The target is an ester cyclase from Halobacteria, possibly a single domain of the protein.

Target sequence: MPTTTQQQREAAEEISQAFLLAYNMNDPDKIDDVVADEFVAHHTAEPEDMRGADAYKQRITDINAGFSDFHMDQELMLVDGDMGAAMYRWTGTHDGEFMGIPATNRTVDTKSITLSRMEDGKLVEMWVYTDTPGLMRQLGIEMGN

Starting minibinder sequence: ERRPVSIETLREAAEFVRSQMENGDLSERPFAAAAAILAMLRRRIARLENGEPDDDDVVVPAR

Co-folded model of the target and the binder:
Amino acid sequence: MPTTTQQQREAAEEISQAFLLAYNMNDPDKIDDVVADEFVAHHTAEPEDMRGADAYKQRITDINAGFSDFHMDQELMLVDGDMGAAMYRWTGTHDGEFMGIPATNRTVDTKSITLSRMEDGKLVEMWVYTDTPGLMRQLGIEMGN
Amino acid sequence: ERRPVSIETLREAAEFVRSQMENGDLSERPFAAAAAILAMLRRRIARLENGEPDDDDVVVPAR
Repeated sequence: MPTTTQQQREAAEEISQAFLLAYNMNDPDKIDDVVADEFVAHHTAEPEDMRGADAYKQRITDINAGFSDFHMDQELMLVDGDMGAAMYRWTGTHDGEFMGIPATNRTVDTKSITLSRMEDGKLVEMWVYTDTPGLMRQLGIEMGN
Repeated sequence: ERRPVSIETLREAAEFVRSQMENGDLSERPFAAAAAILAMLRRRIARLENGEPDDDDVVVPAR
């Protein structure tokens, strides 16, 4: 049986809220107070890890540049000790360049799943799984899948 | 405001993760992390299917 403390639940909530604010307000600095110095993010759609808050802030900036009305909601969060799992839904209009793809002006509505590992109430490691084929289909891009 | 997540949302998330593990061409560490997510989701689903009440390990923040 997992023994999740109130402090672990509150830390997970603070971390997710900071990321949601950073994404939704295009204010990447919101994550500074919730990530550890050794923070690393593994995104399945990316060939390289994002190490440190500054590297991750660039992703937040990039998605907001591609989707000026970007909005993300958390649909669930599970906390099991120092591990958290969450599902997110985000929407936007592709009105800027994103991942090398010129604006298509299509709208997207897609989901991702994350696993987060905390130490001492700070996020130290995160794995993000996206539906990249679904996203590309919504943008009107044939991926051969 | 926090509220209980529906079992349908949990099942959707579990299917998403299972699909990533099957179709995502994941290397060892991302696969293991996905498996951990799936285990967490399935345990919660099983508790709800057994009539256990929602507990404070599952949080849905207010919109």

All structures and effects on binding described here are computed, and none has been measured.

The first variant combines Ile37 to Met and Met40 to Asn, both in the binder's second helix, with Pro61 to Thr in its tail. It is a far poorer predicted binder than the starting design, which remains the parent. Ile37 lies against a hydrophobic patch of the target's sheet formed by Ala85, Ile113, Leu115 and Tyr129. Methionine keeps Ala85 and reaches Leu78 but gives up the rest. The shorter, polar Asn40 holds Leu78 and loses Ala85, while Thr61 lets go of the target's Gln74. The whole pose shifts, and hydrogen bonds to the target's Tyr129 and Thr130 disappear. Poorer hydrophobic packing is a likely cause, although the three mutations cannot be separated.

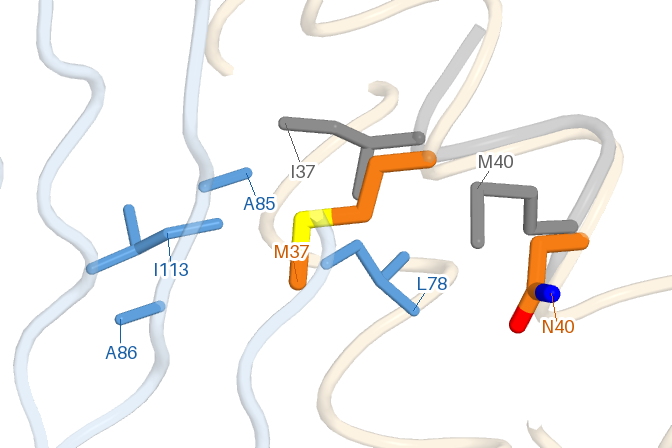
Ile37 to Met and Met40 to Asn near the target's Leu78, Ala85 and Ile113, with the old binder laid onto the new pose, old side chains in gray, new ones in orange and target residues in blue. Throughout, dashed lines are the polar contacts of just the one model drawn; some don't hold up in repeat predictions, and the text doesn't count them.

Mutating Met40 to Trp on its own makes the modelled interaction far weaker. The flexible methionine fits against the target's Leu78 and Ala85, whereas with tryptophan the binder cannot be placed reliably. Both residues are hydrophobic, so the difficulty is probably one of shape, with too little room for a broad, rigid ring.

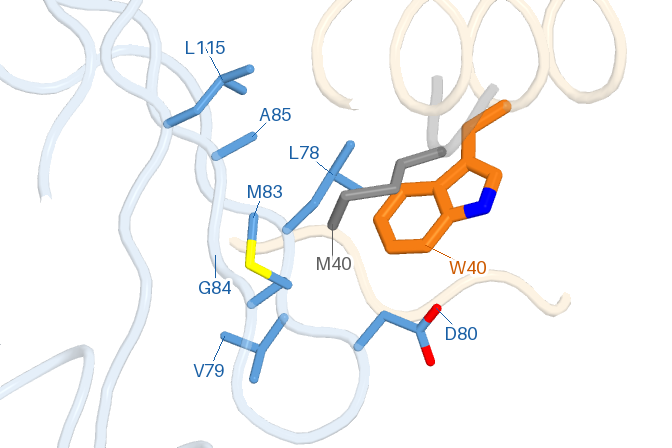
Met40 to Trp beside the target's Leu78, Met83, Ala85 and Leu115.

With Arg43 to Met in the second helix, and Asp56 to Ser and Asp57 to Glu in the tail, the design ranks about the same, and the parent is kept. Salt bridges are lost between the binder's Arg43 and the target's Asp80, and between the binder's Asp56 and the target's Arg9. Position 57, only marginally in contact before, now has no steady partner. These charge pairs seem to contribute little, as is common where water competes for charged groups.

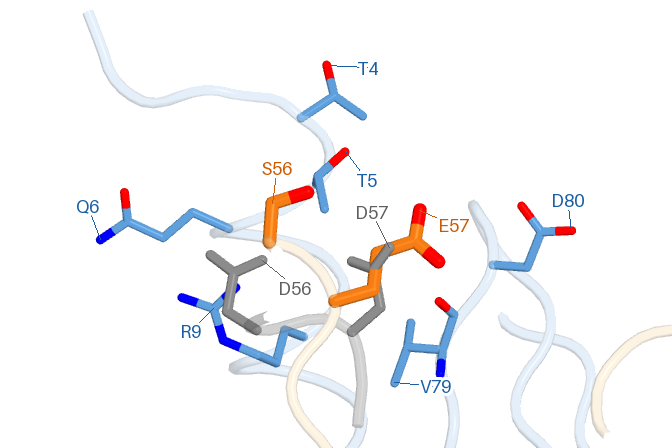
Asp56 to Ser and Asp57 to Glu near the target's Arg9, Val79 and Asp80.

Pro30 to Arg, early in the second helix, gives a better predicted binder. The backbone hydrogen bond from this position to the target's Tyr129 survives, and the long, positive side chain adds a salt bridge to Asp49 in a target loop. The binder's neighbouring Arg29 loses its own bridge to the target's Glu125. The new pairing may simply be the more useful one, though removing proline could also help the helix settle. This variant becomes the parent.

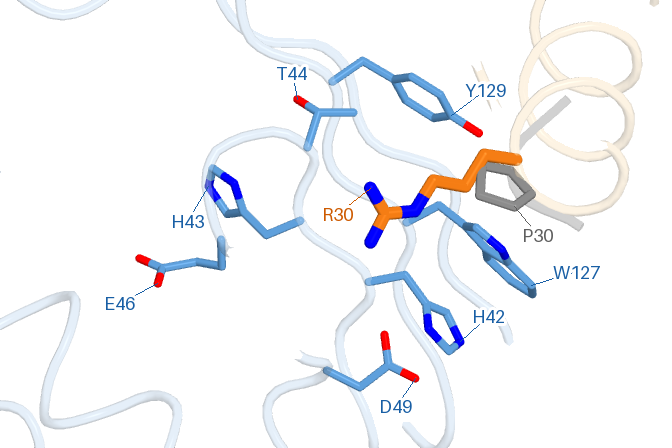
Pro30 to Arg among the target's His42, Asp49, Trp127 and Tyr129.

Changing Asp57 to Asn in the tail leaves the modelled interaction essentially unchanged, and the mutation is not kept. The aspartate only grazes the target's Met77 and Leu78. Its neutral counterpart rests against Leu78, and the binder's Val59 and Val60 pick up the target's Gln74 and Met77, respectively. This extra contact along the tail brings no evident benefit.

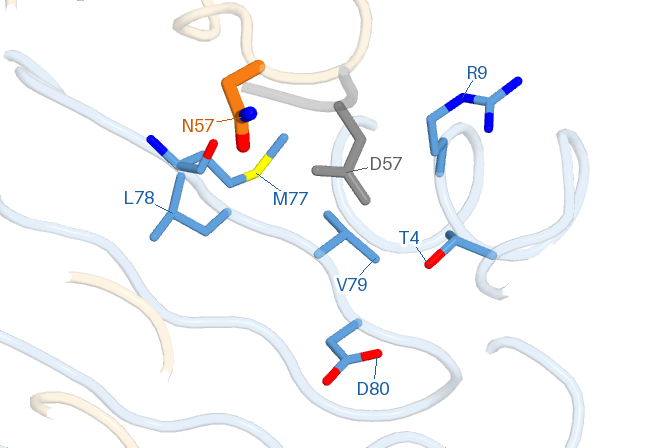
Asp57 to Asn near the target's Met77, Leu78 and Val79.

A variant carrying Leu26 to Asp, in the loop between the helices, together with Arg30 to Trp and Ile37 to Val ranks far worse. Leu26 covers part of the target's Tyr129, a contact the charged aspartate abandons. Trp30 spreads over the target's His42, His43, Thr44, Trp127 and Tyr129 and keeps the backbone hydrogen bond, but cannot form the salt bridge to Asp49. The smaller Val37 retains Ala85 and Leu115 while falling short of Ile113 and Tyr129. Whatever the tryptophan offers, it appears not to make up for these combined losses.

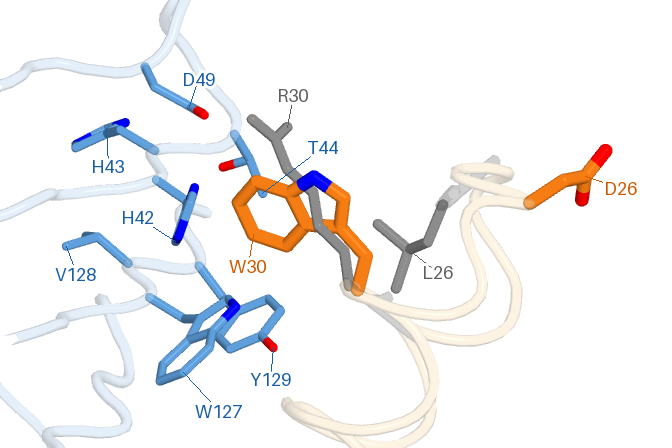
Arg30 to Trp and Leu26 to Asp near the target's His42, Thr44, Asp49, Trp127 and Tyr129.

The next variant has Phe16 to Tyr in the first helix, Ala33 to Leu in the second and Val59 to His in the tail, and its modelled interaction is far weaker. No dependable pose emerges, so only the parent's contacts can be read. There, Phe16 nestles among the target's Ser112, Ile113, Tyr129, Thr130 and Asp131, Ala33 sits against Trp127, and Val59 merely brushes Gln74 and Leu76. An added hydroxyl at position 16 or added bulk at 33 could crowd a close fit, but neither is tested alone.

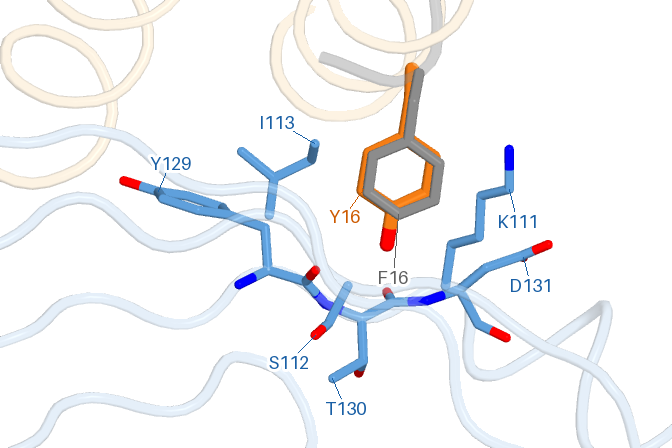
Phe16 to Tyr beside the target's Ser112, Ile113, Tyr129, Thr130 and Asp131.

Leu26 to Glu, Ala36 to Val and Ile37 to Arg together yield a far poorer predicted binder. Again the position of the binder is uncertain. In the parent, Ala36 only just reaches the target's Leu115, while Leu26 and Ile37 both lie on Tyr129, with Ile37 also covering the adjoining hydrophobic patch. Burying a charge without a partner is costly, which makes the glutamate and arginine more plausible causes than the valine.

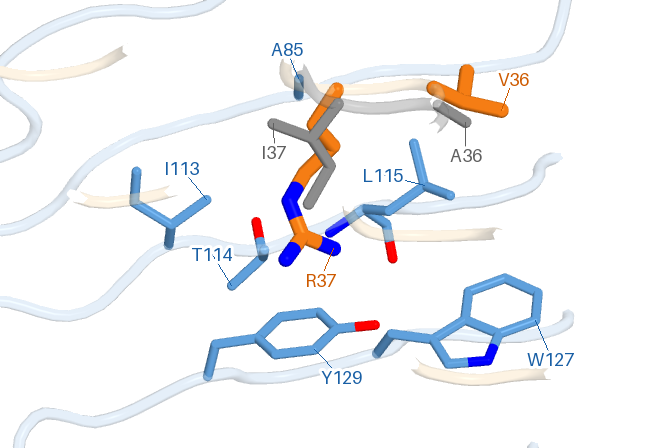
Ile37 to Arg and Ala36 to Val, laid onto the parent's pose, near the target's Ala85, Ile113, Leu115 and Tyr129.

When Glu12 to Ala in the first helix accompanies Met40 to Gln and Arg43 to Lys, the design ranks far worse. It too lacks a trustworthy pose. In the parent, Glu12 forms a salt bridge with the target's Lys111, despite the like charge of Glu75 nearby, and Met40 lies on Leu78, Gly84 and Ala85. Losing that bridge or putting a polar amide on this nonpolar surface could each be responsible. Lys43 is a less likely cause, since an earlier variant tolerates losing the charge there altogether.

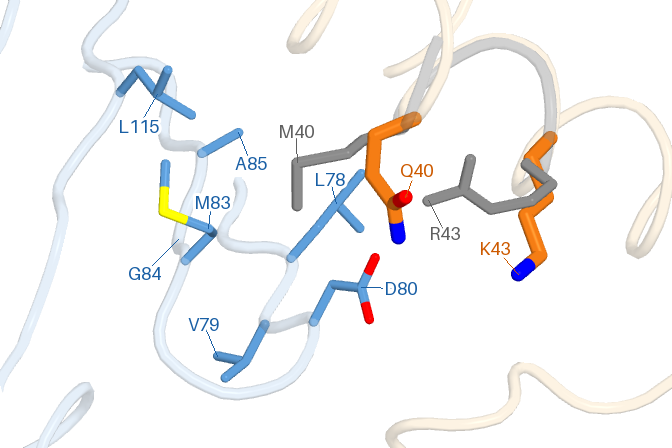
Met40 to Gln and Arg43 to Lys, laid onto the parent's pose, near the target's Leu78, Asp80, Gly84 and Ala85.

The modelled interaction gets stronger with Val17 to Thr in the first helix plus Arg29 to Asp and Ala36 to Ile in the second. Arg29 hardly meets the target's Trp127, whereas the short aspartate hydrogen-bonds to it, a natural pairing for a carboxylate and an indole NH. Ile36 extends to the target's Met83 and Leu115, covering hydrophobic surface that alanine leaves largely unused. Thr17 loosens the contact that valine makes with Ile113. Elsewhere, the binder's Glu12 and Ile37 gain the target's Met87 and Thr114, respectively. Positions 29 and 36 offer the readiest explanation, but the credit belongs to the set, and all three mutations pass into the new parent.

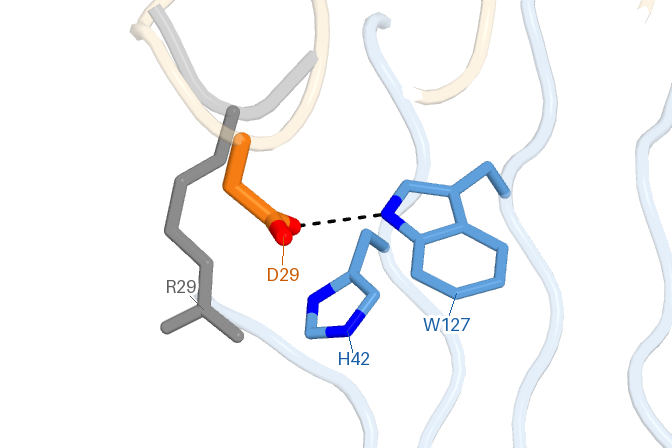
Arg29 to Asp beside the target's His42 and Trp127.

Introducing Ala13 to Tyr in the first helix along with Asp29 to Leu and Arg30 to Asn produces a poorer predicted binder. Where alanine touches only the target's Met87, tyrosine also lies against Glu75, Lys111 and Ile113, and hydrogen-bonds to Glu75 and the backbone of Tyr88. Leu29 rests on the target's His42 and Trp127 but cannot hydrogen-bond to them, and Asn30 keeps the backbone bond to Tyr129 without the bridge to Asp49. The lost polar pairings may outweigh the new contacts, or the tyrosine may itself disturb the first helix, whose Leu10 moves from the target's Leu78 to Leu76.

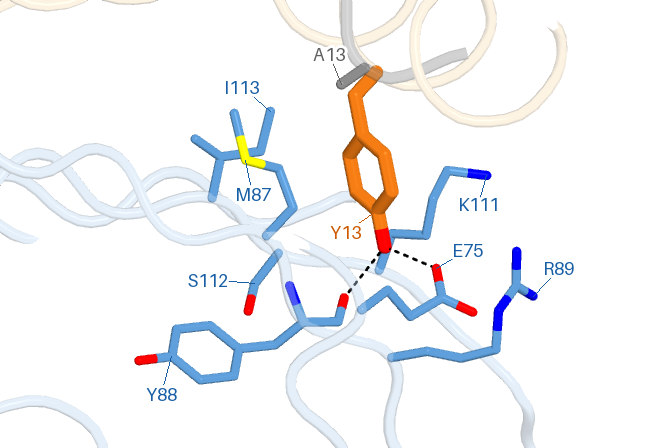
Ala13 to Tyr among the target's Glu75, Met87, Tyr88, Lys111 and Ile113.

Asp57 to Asn, made this time in the current parent, again ranks about level and is not retained. Aspartate skims the target's Met77 and Leu78, and asparagine skims Leu78 alone. The charge at this tail position seems unimportant in either background.

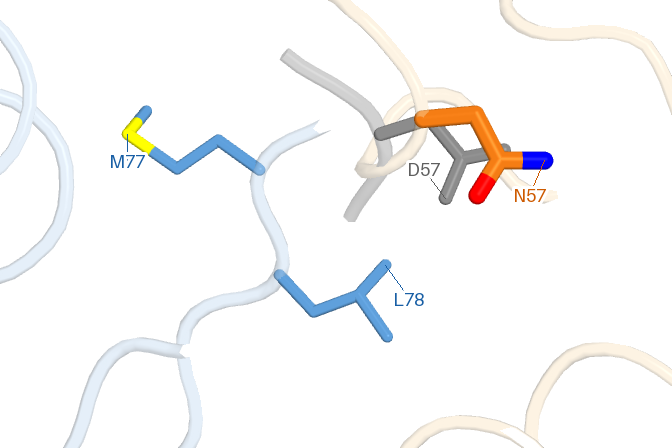
Asp57 to Asn beside the target's Met77 and Leu78.

Mutating Ser27 to Gly, in the loop between the helices, makes no appreciable difference to predicted binding, so the serine stays. Neither residue has a lasting contact with the target, and the loop apparently tolerates the added flexibility.

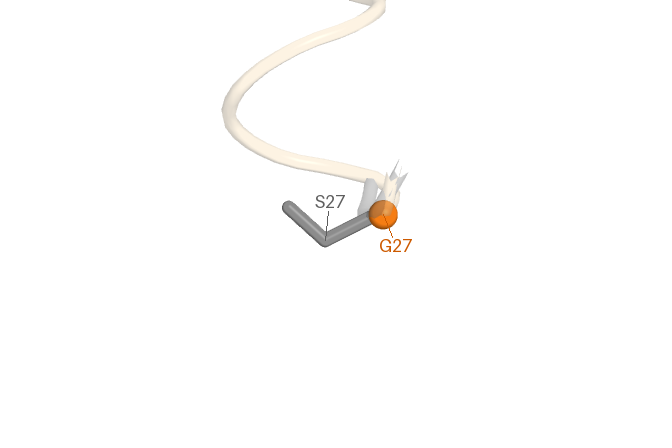
Ser27 to Gly, with no target residue close enough to be drawn.

Ala34 to Pro and Leu41 to Ile in the second helix, combined with Asp55 to Glu in the tail, make the modelled interaction far weaker. Pro34 still touches the target's Tyr129, but the backbone hydrogen bond made by alanine is gone. Proline has no amide hydrogen and tends to distort a helix, which could also explain why the binder's Asp29 loses its bond to Trp127 and Ile37 leaves Tyr129. Ile41 keeps the target's Leu78 but not Leu76, and Glu55 drops a faint contact with Arg9. The proline is the leading suspect, though it is not isolated.

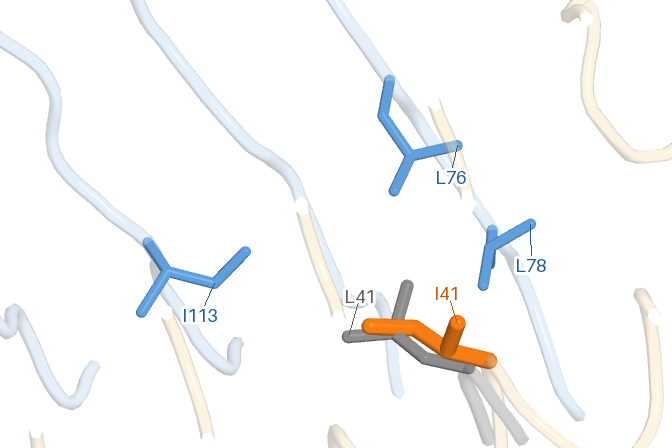
Leu41 to Ile near the target's Leu76, Leu78 and Ile113.

A variant with Ile7 to Leu in the first helix and Asp57 to Asn and Pro61 to Val in the tail is neither a better nor a poorer predicted binder, and the parent stands. Position 7 has no steady contact with either side chain, and Asn57 drifts clear of the target's Met77 and Leu78. Position 61 trades a glancing contact with the target's Leu20 for one with Gln17. All three sites seem too peripheral for these mutations to matter.

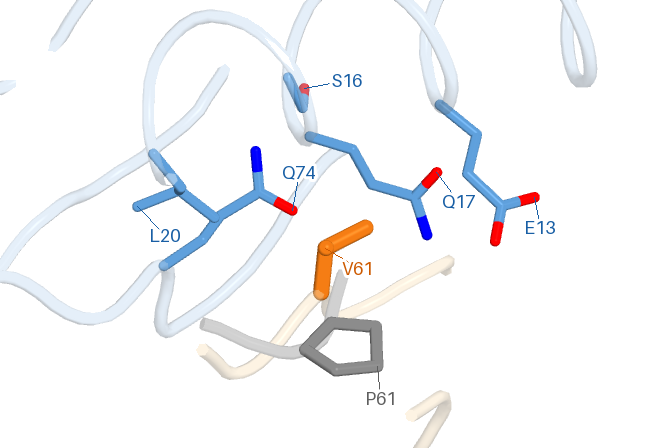
Pro61 to Val near the target's Gln17, Leu20 and Gln74.

With Val59 to Ile in the tail, the design ranks much as before, and the valine is kept. Valine lies loosely beside the target's Gln74, Glu75 and Leu76, while isoleucine settles against Glu13 and Met77. The binder's Val60 meanwhile loses Glu13, so the tail seems to redistribute its contacts without a net gain.

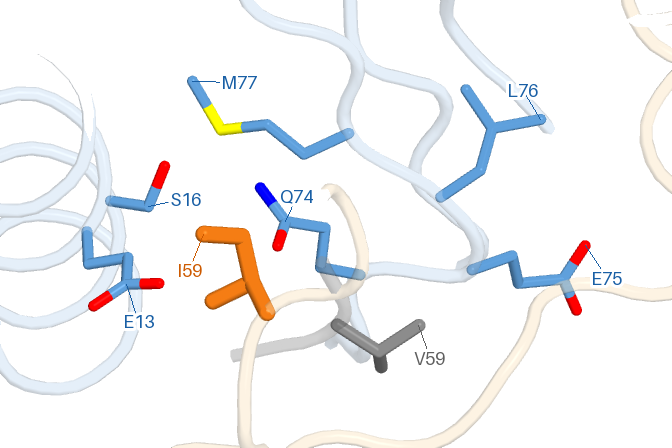
Val59 to Ile near the target's Glu13, Gln74, Leu76 and Met77.

The best design overall carries Val17 to Thr, Arg29 to Asp, Pro30 to Arg and Ala36 to Ile. It is a far better predicted binder than the starting design, and its interface is modelled with confidence.

Final sequence: ERRPVSIETLREAAEFTRSQMENGDLSEDRFAAAAIILAMLRRRIARLENGEPDDDDVVVPAR

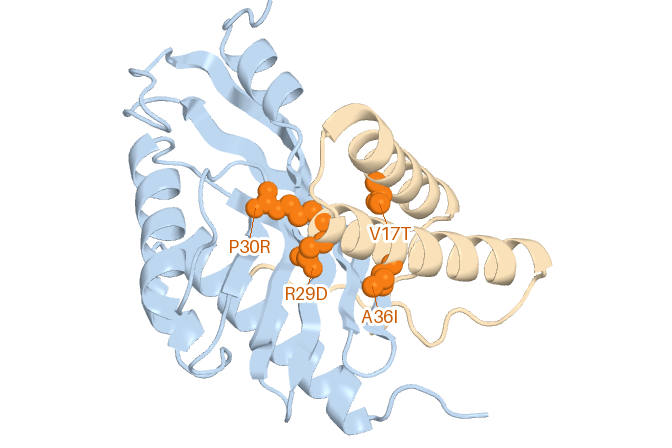
The final complex, with the target in pale blue, the binder in pale orange and the side chains that differ from the start as orange spheres.

Against this target, the predictions favor a closely fitted hydrophobic face on the binder's second helix. Ile37 covers the target's Ala85, Ile113, Leu115 and Tyr129, the flexible Met40 lies on Leu78 and Ala85, Leu41 spans Leu76 and Leu78, and Ile36 extends the face to Met83. Small alanines at binder positions 33 and 34 sit close to the target's Trp127 and Tyr129, and the binder's Phe16 and Leu26 enclose Tyr129 further. Beside this core, the favored polar groups are an arginine at 30 for the target's Asp49, an aspartate at 29 for Trp127 and a glutamate at 12 for Lys111. Only the choices at positions 30 and 40 are tested singly, so the others rest on contacts and combined mutations.

The predictions disfavor tryptophan at binder position 40 and, less directly, polar residues there, charges at 26 or 37, a shorter or differently shaped side chain at 37, and proline at 34. Variants that add large aromatic rings while giving up the polar pairings at 29 or 30 also rank worse. Binder positions 7, 27 and 43 and much of the tail tolerate the mutations tried without predicted gain, so the fit against the target's sheet and the polar pairings beside it deserve the most care.